# Stepwise substitutions in a minibinder against a DivIVA domain-containing protein

The target is a DivIVA domain-containing protein from Bacillota.

Target sequence: MESKFDIKRRGYDKAQVDEYILNLTRNYERSLAAQRDRIESMKAEIAAKEKLLQEYISRKESITNSITQAVEKAKQIEYTAKVRYALEGERLAMFSSKWVRYCESMTNAVDKNLLQNAKNYVESAKKQIEEGLSADLNLGAYLGEAAEIYETEKGRLAAIKKRD

Starting binder: MKSAEELFEEINEKAIEFNKLILKQLEKTLKKLEKEIKKKGKATKEEEKKKKKIEGHIKFLRKALSSGSKNIFDVLEKL

Predicted structure:
Amino acid sequence: MESKFDIKRRGYDKAQVDEYILNLTRNYERSLAAQRDRIESMKAEIAAKEKLLQEYISRKESITNSITQAVEKAKQIEYTAKVRYALEGERLAMFSSKWVRYCESMTNAVDKNLLQNAKNYVESAKKQIEEGLSADLNLGAYLGEAAEIYETEKGRLAAIKKRD
Amino acid sequence: MKSAEELFEEINEKAIEFNKLILKQLEKTLKKLEKEIKKKGKATKEEEKKKKKIEGHIKFLRKALSSGSKNIFDVLEKL
Repeated sequence: MESKFDIKRRGYDKAQVDEYILNLTRNYERSLAAQRDRIESMKAEIAAKEKLLQEYISRKESITNSITQAVEKAKQIEYTAKVRYALEGERLAMFSSKWVRYCESMTNAVDKNLLQNAKNYVESAKKQIEEGLSADLNLGAYLGEAAEIYETEKGRLAAIKKRD
Repeated sequence: MKSAEELFEEINEKAIEFNKLILKQLEKTLKKLEKEIKKKGKATKEEEKKKKKIEGHIKFLRKALSSGSKNIFDVLEKL
């Protein structure tokens, strides 16, 4: 390194100043190289974490979509079941009315116990259909469980974002 | 809990069973009435009306049951 300082009688030694500057320059270069290595390591770490986060988000979205589809399918099943029970209930009501009138027309010709057993069976079947119409298929519980899973995973995702 | 189709099929089978029992009872009642009329030698207006009504029911049930395993609702639509 060429000296750029003039030698003066009250000044510093040229060789000592040149050596000091050279050492200082080398120390700064080492520090800058260490900082660059650290920055590159941190960049690699950030990139790896971003990749993992994207994988987690993608898996979470897939699970959420699957839960949403299961919830919608459960609603369709419940609706279809209720409609079927309502239609069969209407058919049974018409059947009951016609059969009761027919049985009454035969009261004096057929054993009353047999006619009463037929009437009792029809009323029992009507009650079973009415119970099916009023019975929850427990879809509320399934939907509640699905909602809890969704909120739990949403909370986990929020916690992961905060850490990063 | 039974599906709606299972319950309806069960109801239909049971109704066919009852119709067969009712037909058997009607035939028995008709034979008793005919025996009483033969014993008297002449039917009263009331006995003739009852006999004709029972015969109508027997004819209807035989026709309904002879059509095989038809849905009981199809049978009742003809009432």

All structures and binding effects here are model predictions, and experiments might show something different.

## Step 1: A4I/E5I/L21F

A4I/E5I/L21F is predicted to destabilize the complex. In the parent, the best design so far, binder Ala4 touches target Tyr85, Glu5 grazes target Arg84, and Leu21 rests on target Leu114. The more hydrophobic variant has no reliable pose, so its contacts are unknown.

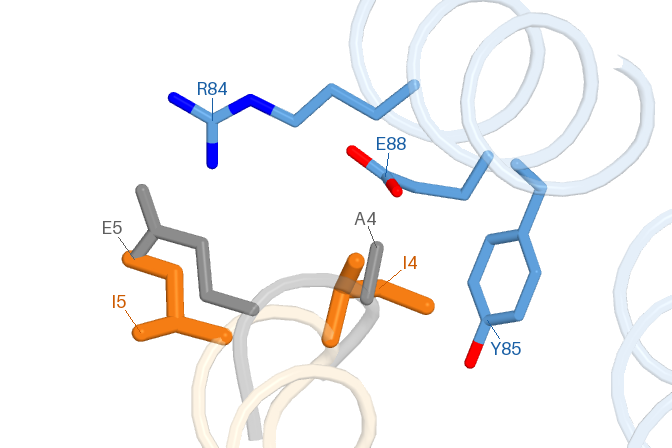
A4I/E5I laid onto the parent's pose near target Arg84, Tyr85 and Glu88, with old side chains gray, new ones orange and target residues blue. The close-ups each come from a single predicted structure, whose polar contacts are dashed; the text goes by what most predictions agree on, which may be fewer bonds.

## Step 2: E10Q/L21F/Q25Y/L79G

E10Q/L21F/Q25Y/L79G is predicted to be deleterious. Binder Gln25 normally hydrogen-bonds to the backbone of target Asp111, which a rigid tyrosine may not manage, and Gly79 lacks the side chain that met target Tyr102. Without a dependable pose, both explanations are tentative.

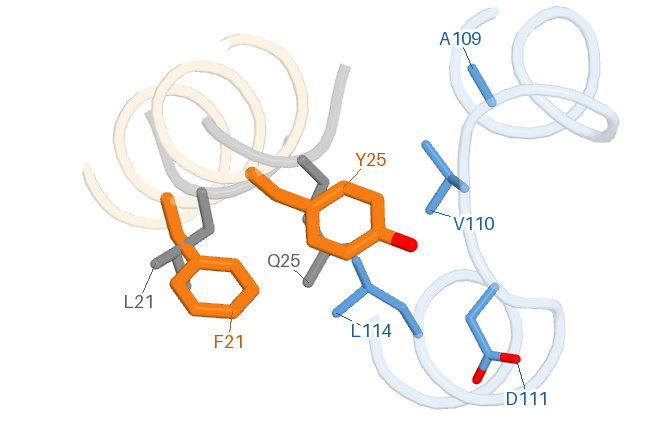
Q25Y/L21F near target Ala109, Val110, Asp111 and Leu114.

## Step 3: L21V/Q25H/F73Y/L79I

The model predicts that L21V/Q25H/F73Y/L79I destabilizes the complex, and cannot place the variant with confidence. The binder again loses Gln25, while position 73 gains a hydroxyl that may suit the nonpolar target Leu92 and Phe95 poorly.

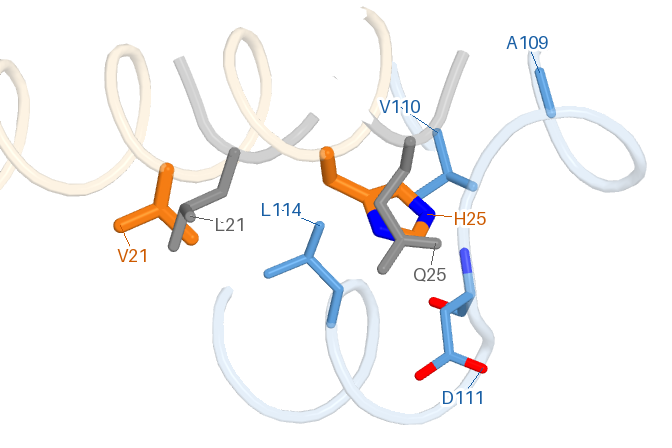
Q25H/L21V near target Ala109, Val110, Asp111 and Leu114.

## Step 4: E10F/I11V/I22Q/L26A

E10F/I11V/I22Q/L26A is predicted to be deleterious. In the parent, binder Ile22 and Leu26 cover target Met106, and Ile11 lies against target Leu92, Tyr121 and Ala125. Smaller or polar replacements plausibly weaken this hydrophobic packing, though no trustworthy pose emerges.

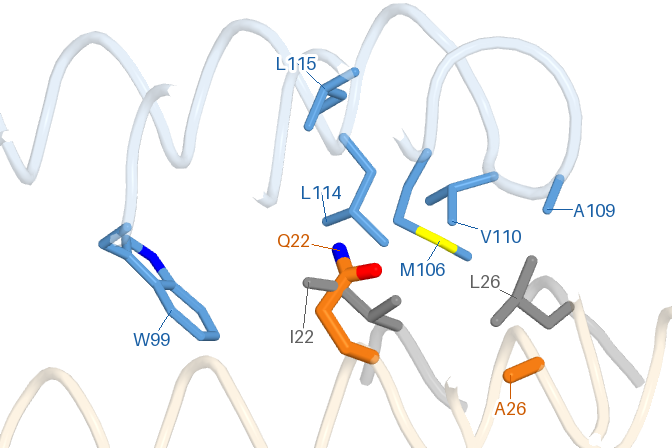
I22Q/L26A near target Met106, Val110 and Leu114.

## Step 5: A4E/F8R/L26F/L76A

With A4E/F8R/L26F/L76A, the complex is predicted to be destabilized, and its arrangement is uncertain. Binder Arg8 could in principle pair with target Glu88, but Ala76 gives up most of the side chain that contacted target Phe95 and Trp99.

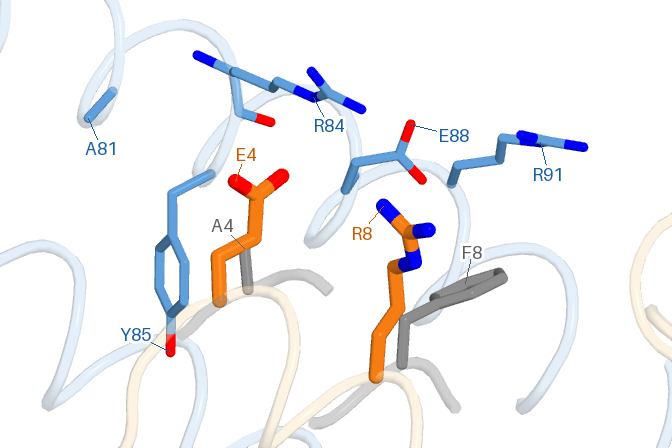
A4E/F8R near target Arg84, Tyr85 and Glu88.

## Step 6: F8Y/L21N/F73V

F8Y/L21N/F73V is predicted to be roughly neutral. It alters binder residues facing target Glu88, Leu114 and Phe95, but the variant has no reliable pose, so the contacts cannot explain the tie. The parent stays.

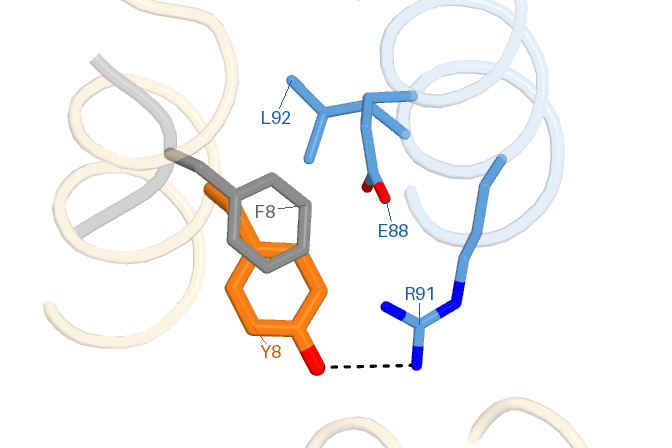
F8Y near target Glu88, Arg91 and Leu92.

## Step 7: E5M/F8N/A15D/E77V

For E5M/F8N/A15D/E77V, the predicted effect is deleterious. Binder Ala15 skims target Phe95, so aspartate might put a charge against an aromatic ring, and the acids near target Arg84 and Lys98 disappear. The pose is too doubtful to tell which matters.

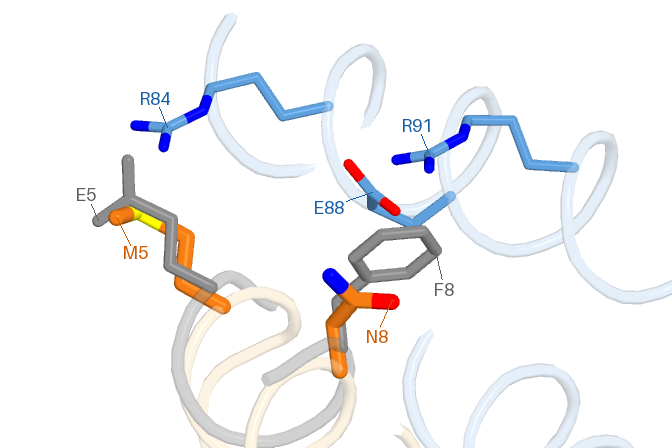
F8N/E5M near target Arg84, Glu88 and Arg91.

## Step 8: F8M/L26M/L76F

F8M/L26M/L76F is predicted to stabilize the complex greatly and becomes the parent. Binder Phe76 keeps leucine's contacts with target Phe95 and Trp99 and also reaches Tyr102, suggesting that a ring suits this aromatic patch. Flexible Met8 adds target Leu92 to its contact with Glu88, while Met26 stays on target Met106 and Val110. Elsewhere, binder Asn71 gains a hydrogen bond to target Arg91. No substitution can be credited alone.

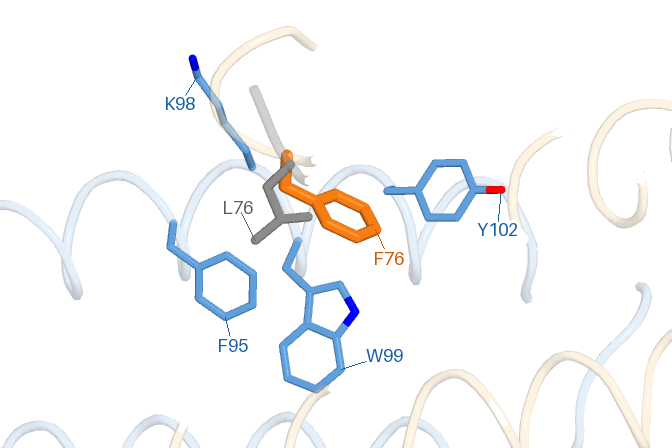
L76F near target Phe95, Lys98, Trp99 and Tyr102.

## Step 9: I11V/K14L/A15S/F18W

I11V/K14L/A15S/F18W is predicted to destabilize the complex. The binder's shorter Val11 only brushes target Leu92, Tyr121 and Ala125, where isoleucine packed properly. The other three positions keep the same partners, so looser packing at position 11 is a plausible cause.

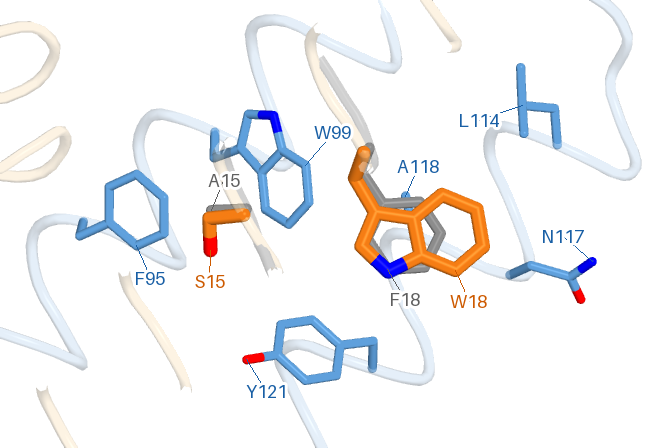
F18W/A15S near target Phe95, Trp99, Leu114 and Tyr121.

## Step 10: L21W/F60E/F73Q/E77W

L21W/F60E/F73Q/E77W is predicted to be strongly deleterious, leaving no credible pose. Polar residues replace binder Phe60 and Phe73, which lay against target Tyr102 and Phe95, respectively. Tryptophan also cannot form the salt bridge that binder Glu77 makes with target Arg91 in this parent.

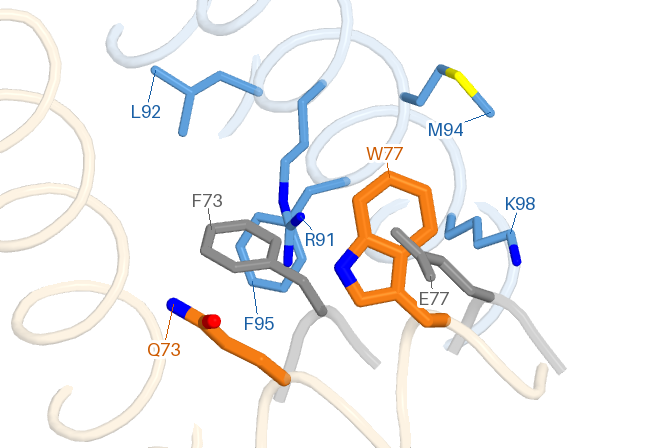
E77W/F73Q near target Arg91, Phe95 and Lys98.

## Step 11: L61R

On its own, L61R is predicted to destabilize the complex severely. Binder Leu61, in the second helix, packs against target Tyr102. A long, charged arginine probably disturbs this packing or the binder's own core, but the model offers no firm pose to check.

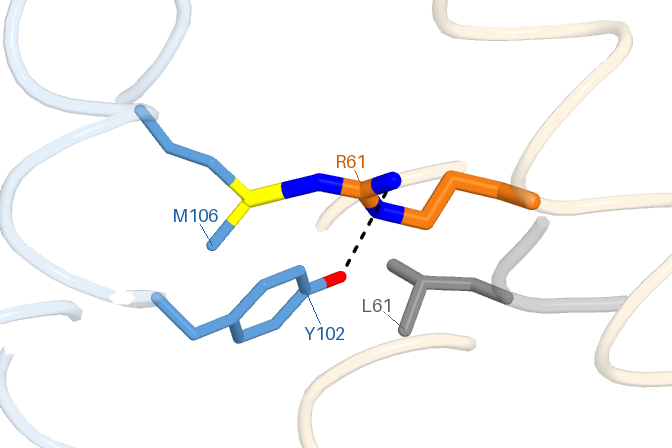
L61R near target Tyr102 and Met106.

## Step 12: L21E

L21E is predicted to be beneficial and is carried forward. Binder position 21 touches target Leu114 both before and after, so the contacts do not explain the gain. Perhaps glutamate's methylene groups provide enough packing while its charge faces water.

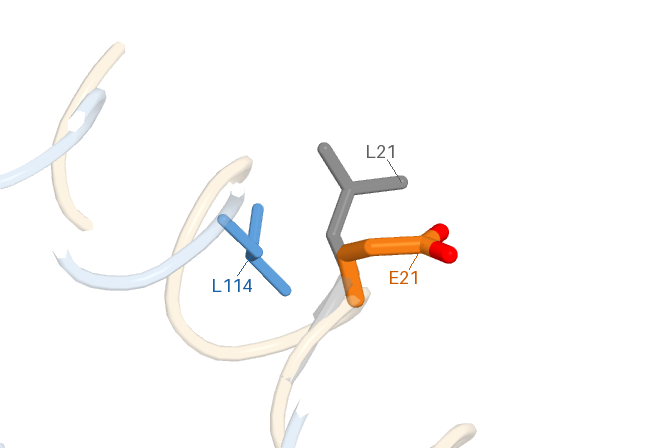
L21E beside target Leu114.

## Step 13: M1I/N19W/F60W/F76W

A large destabilization is predicted for M1I/N19W/F60W/F76W. Binder Trp76 adds contact with target Lys98, but Trp19 loses asparagine's hydrogen bond to target Trp99, and Ile1 lets go of target Tyr85, Gly132 and Ala135. Binder Met8 and Ala15 also lose contact with target Leu92 and Phe95, respectively, suggesting that the bulky rings shift the interface.

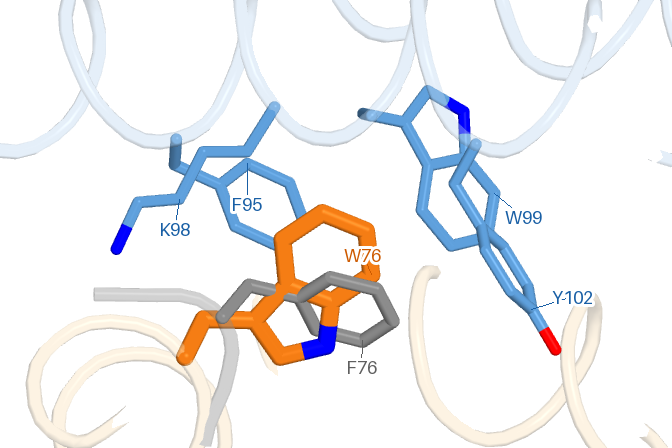
F76W near target Phe95, Lys98, Trp99 and Tyr102.

## Step 14: M8L/N19F/E77F

M8L/N19F/E77F is predicted to be highly deleterious. Binder Phe77 finds target Arg91, Met94 and Phe95, but the backbone hydrogen bond with target Lys98 is gone. Leu8 falls short of target Leu92, and Phe19 cannot hydrogen-bond to target Trp99. The added nonpolar contact apparently fails to repay these losses.

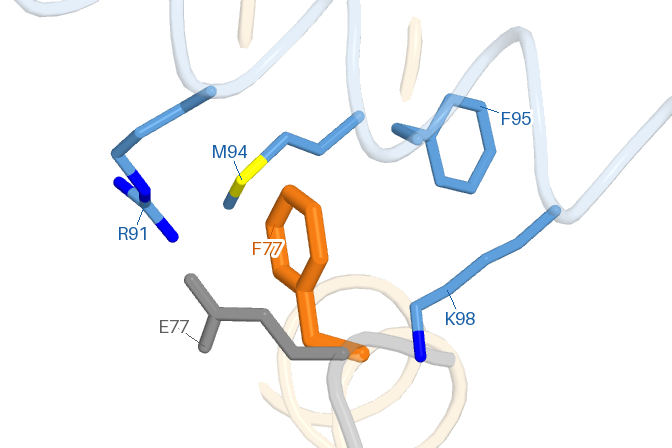
E77F near target Arg91, Met94, Phe95 and Lys98.

## Step 15: K53Q

K53Q is predicted to leave stability essentially unchanged and is not kept. Binder Lys53 hardly reaches target Ser105, whereas glutamine hydrogen-bonds to its backbone. A new hydrogen bond may gain little when it merely replaces one with water.

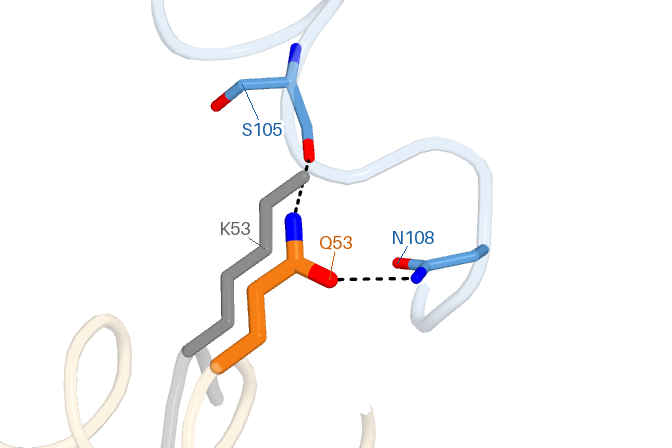
K53Q near target Ser105 and Asn108.

## Step 16: M26Y

M26Y is predicted to destabilize the complex sharply. Binder Met26 fits against target Met106 and Val110, and a rigid ring may lack room among this parent's side chains. That remains an inference, since the variant cannot be placed reliably.

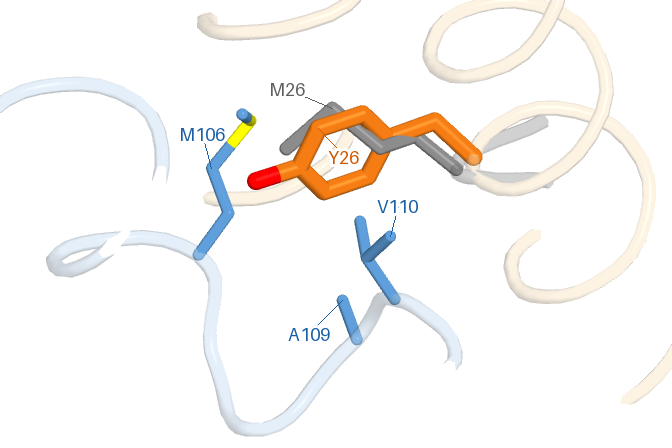
M26Y near target Met106, Ala109 and Val110.

## Step 17: A15L/F18I/K50Y

A15L/F18I/K50Y is predicted to stabilize the complex and becomes the parent. Binder Leu15 spans target Phe95 and Tyr121, where alanine reached only Phe95. The smaller Ile18 keeps target Trp99, Ala118 and Tyr121 but releases Leu114 and Asn117, so bulk may be usefully redistributed along the first helix. Binder Tyr50 hydrogen-bonds to the backbone of the target's Thr107–Ala109 loop, which lysine scarcely touched.

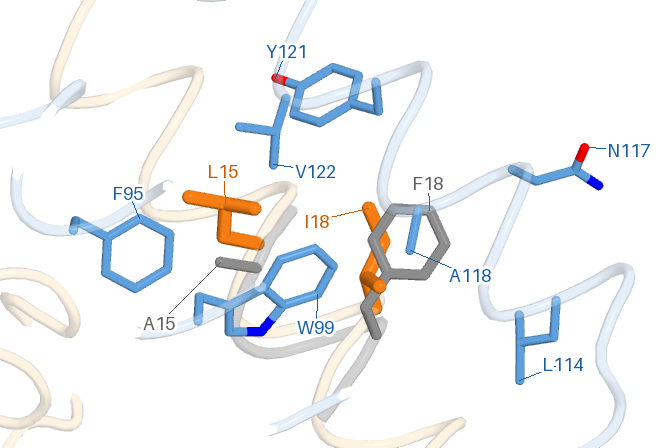
F18I/A15L near target Phe95, Trp99, Ala118 and Tyr121.

## Step 18: A4I/L7E/M26Y/I54L

A4I/L7E/M26Y/I54L is predicted to be beneficial and is kept. Binder Ile4 retains target Tyr85 and trades Arg84 for Glu88 and Ile129. Glu7 exchanges leucine's packing on target Gln128 and Ile129 for hydrogen bonds to Tyr85 and Gln128. Tyr26 extends methionine's footprint to target Tyr102 and Ala109, while position 54 moves from target Ala109 to Met106.

M26Y alone was predicted to be strongly deleterious in step 16. I54L or the substitutions of step 17 may make room for the ring, but no variant isolates the cause.

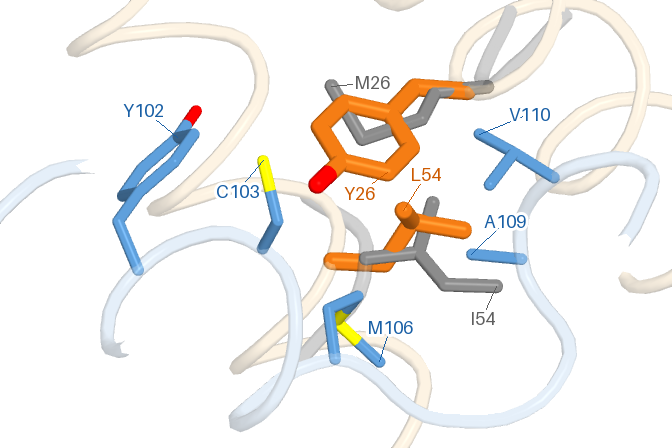
M26Y/I54L near target Tyr102, Met106, Ala109 and Val110.

## The resulting design

The best design combines steps 8, 12, 17 and 18. It is predicted to form a far more stable complex than the starting binder, with a confidently modelled interface.

Final binder: MKSIEEEMEEINEKLIEINKEILKQYEKTLKKLEKEIKKKGKATKEEEKYKKKLEGHIKFLRKALSSGSKNIFDVFEKL

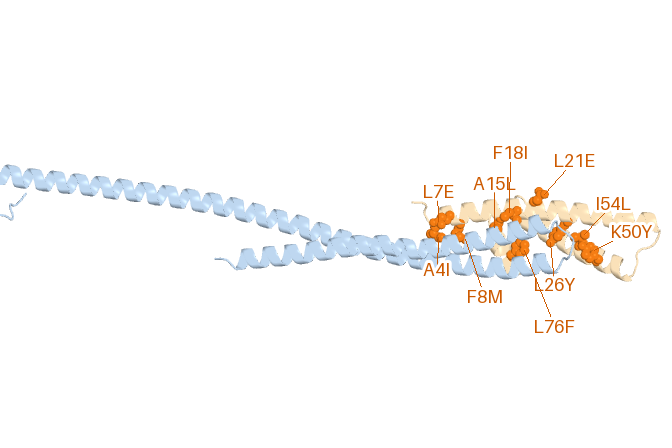
The final complex, with the target pale blue, the binder pale orange and side chains that differ from the start as orange spheres.

## What the predictions favor against this target

The predictions favor hydrophobic coverage of the target's helices. Binder Phe60, Phe73, Phe76 and Leu79 line the aromatic patch of target Phe95, Trp99 and Tyr102. Along the binder's first helix, aliphatic Ile4, Met8, Ile11, Leu15 and Ile18 suit the surface that includes target Tyr85, Leu92, Tyr121 and Ile129. Binder Tyr26 and Leu54 together cover target Met106.

Polar partners complete the modelled interface. Binder Gln25, Thr29 and Tyr50 hydrogen-bond to the backbone of the target's Thr107–Asp111 loop, Asn19 to target Trp99, His57 to target Ser105, and Glu7 to target Tyr85 and Gln128. Binder Glu5 and Asp74 form salt bridges with target Arg84 and Arg91, respectively, and glutamate is preferred to leucine at binder position 21.

The clearest substitutions to avoid in the binder are arginine at 61 and tyrosine at 26 without accompanying changes. Evidence from combined substitutions also argues, less firmly, against shrinking Ile11, making Phe60 or Phe73 polar, and replacing Asn19, Gln25 or Glu77 with aromatic residues.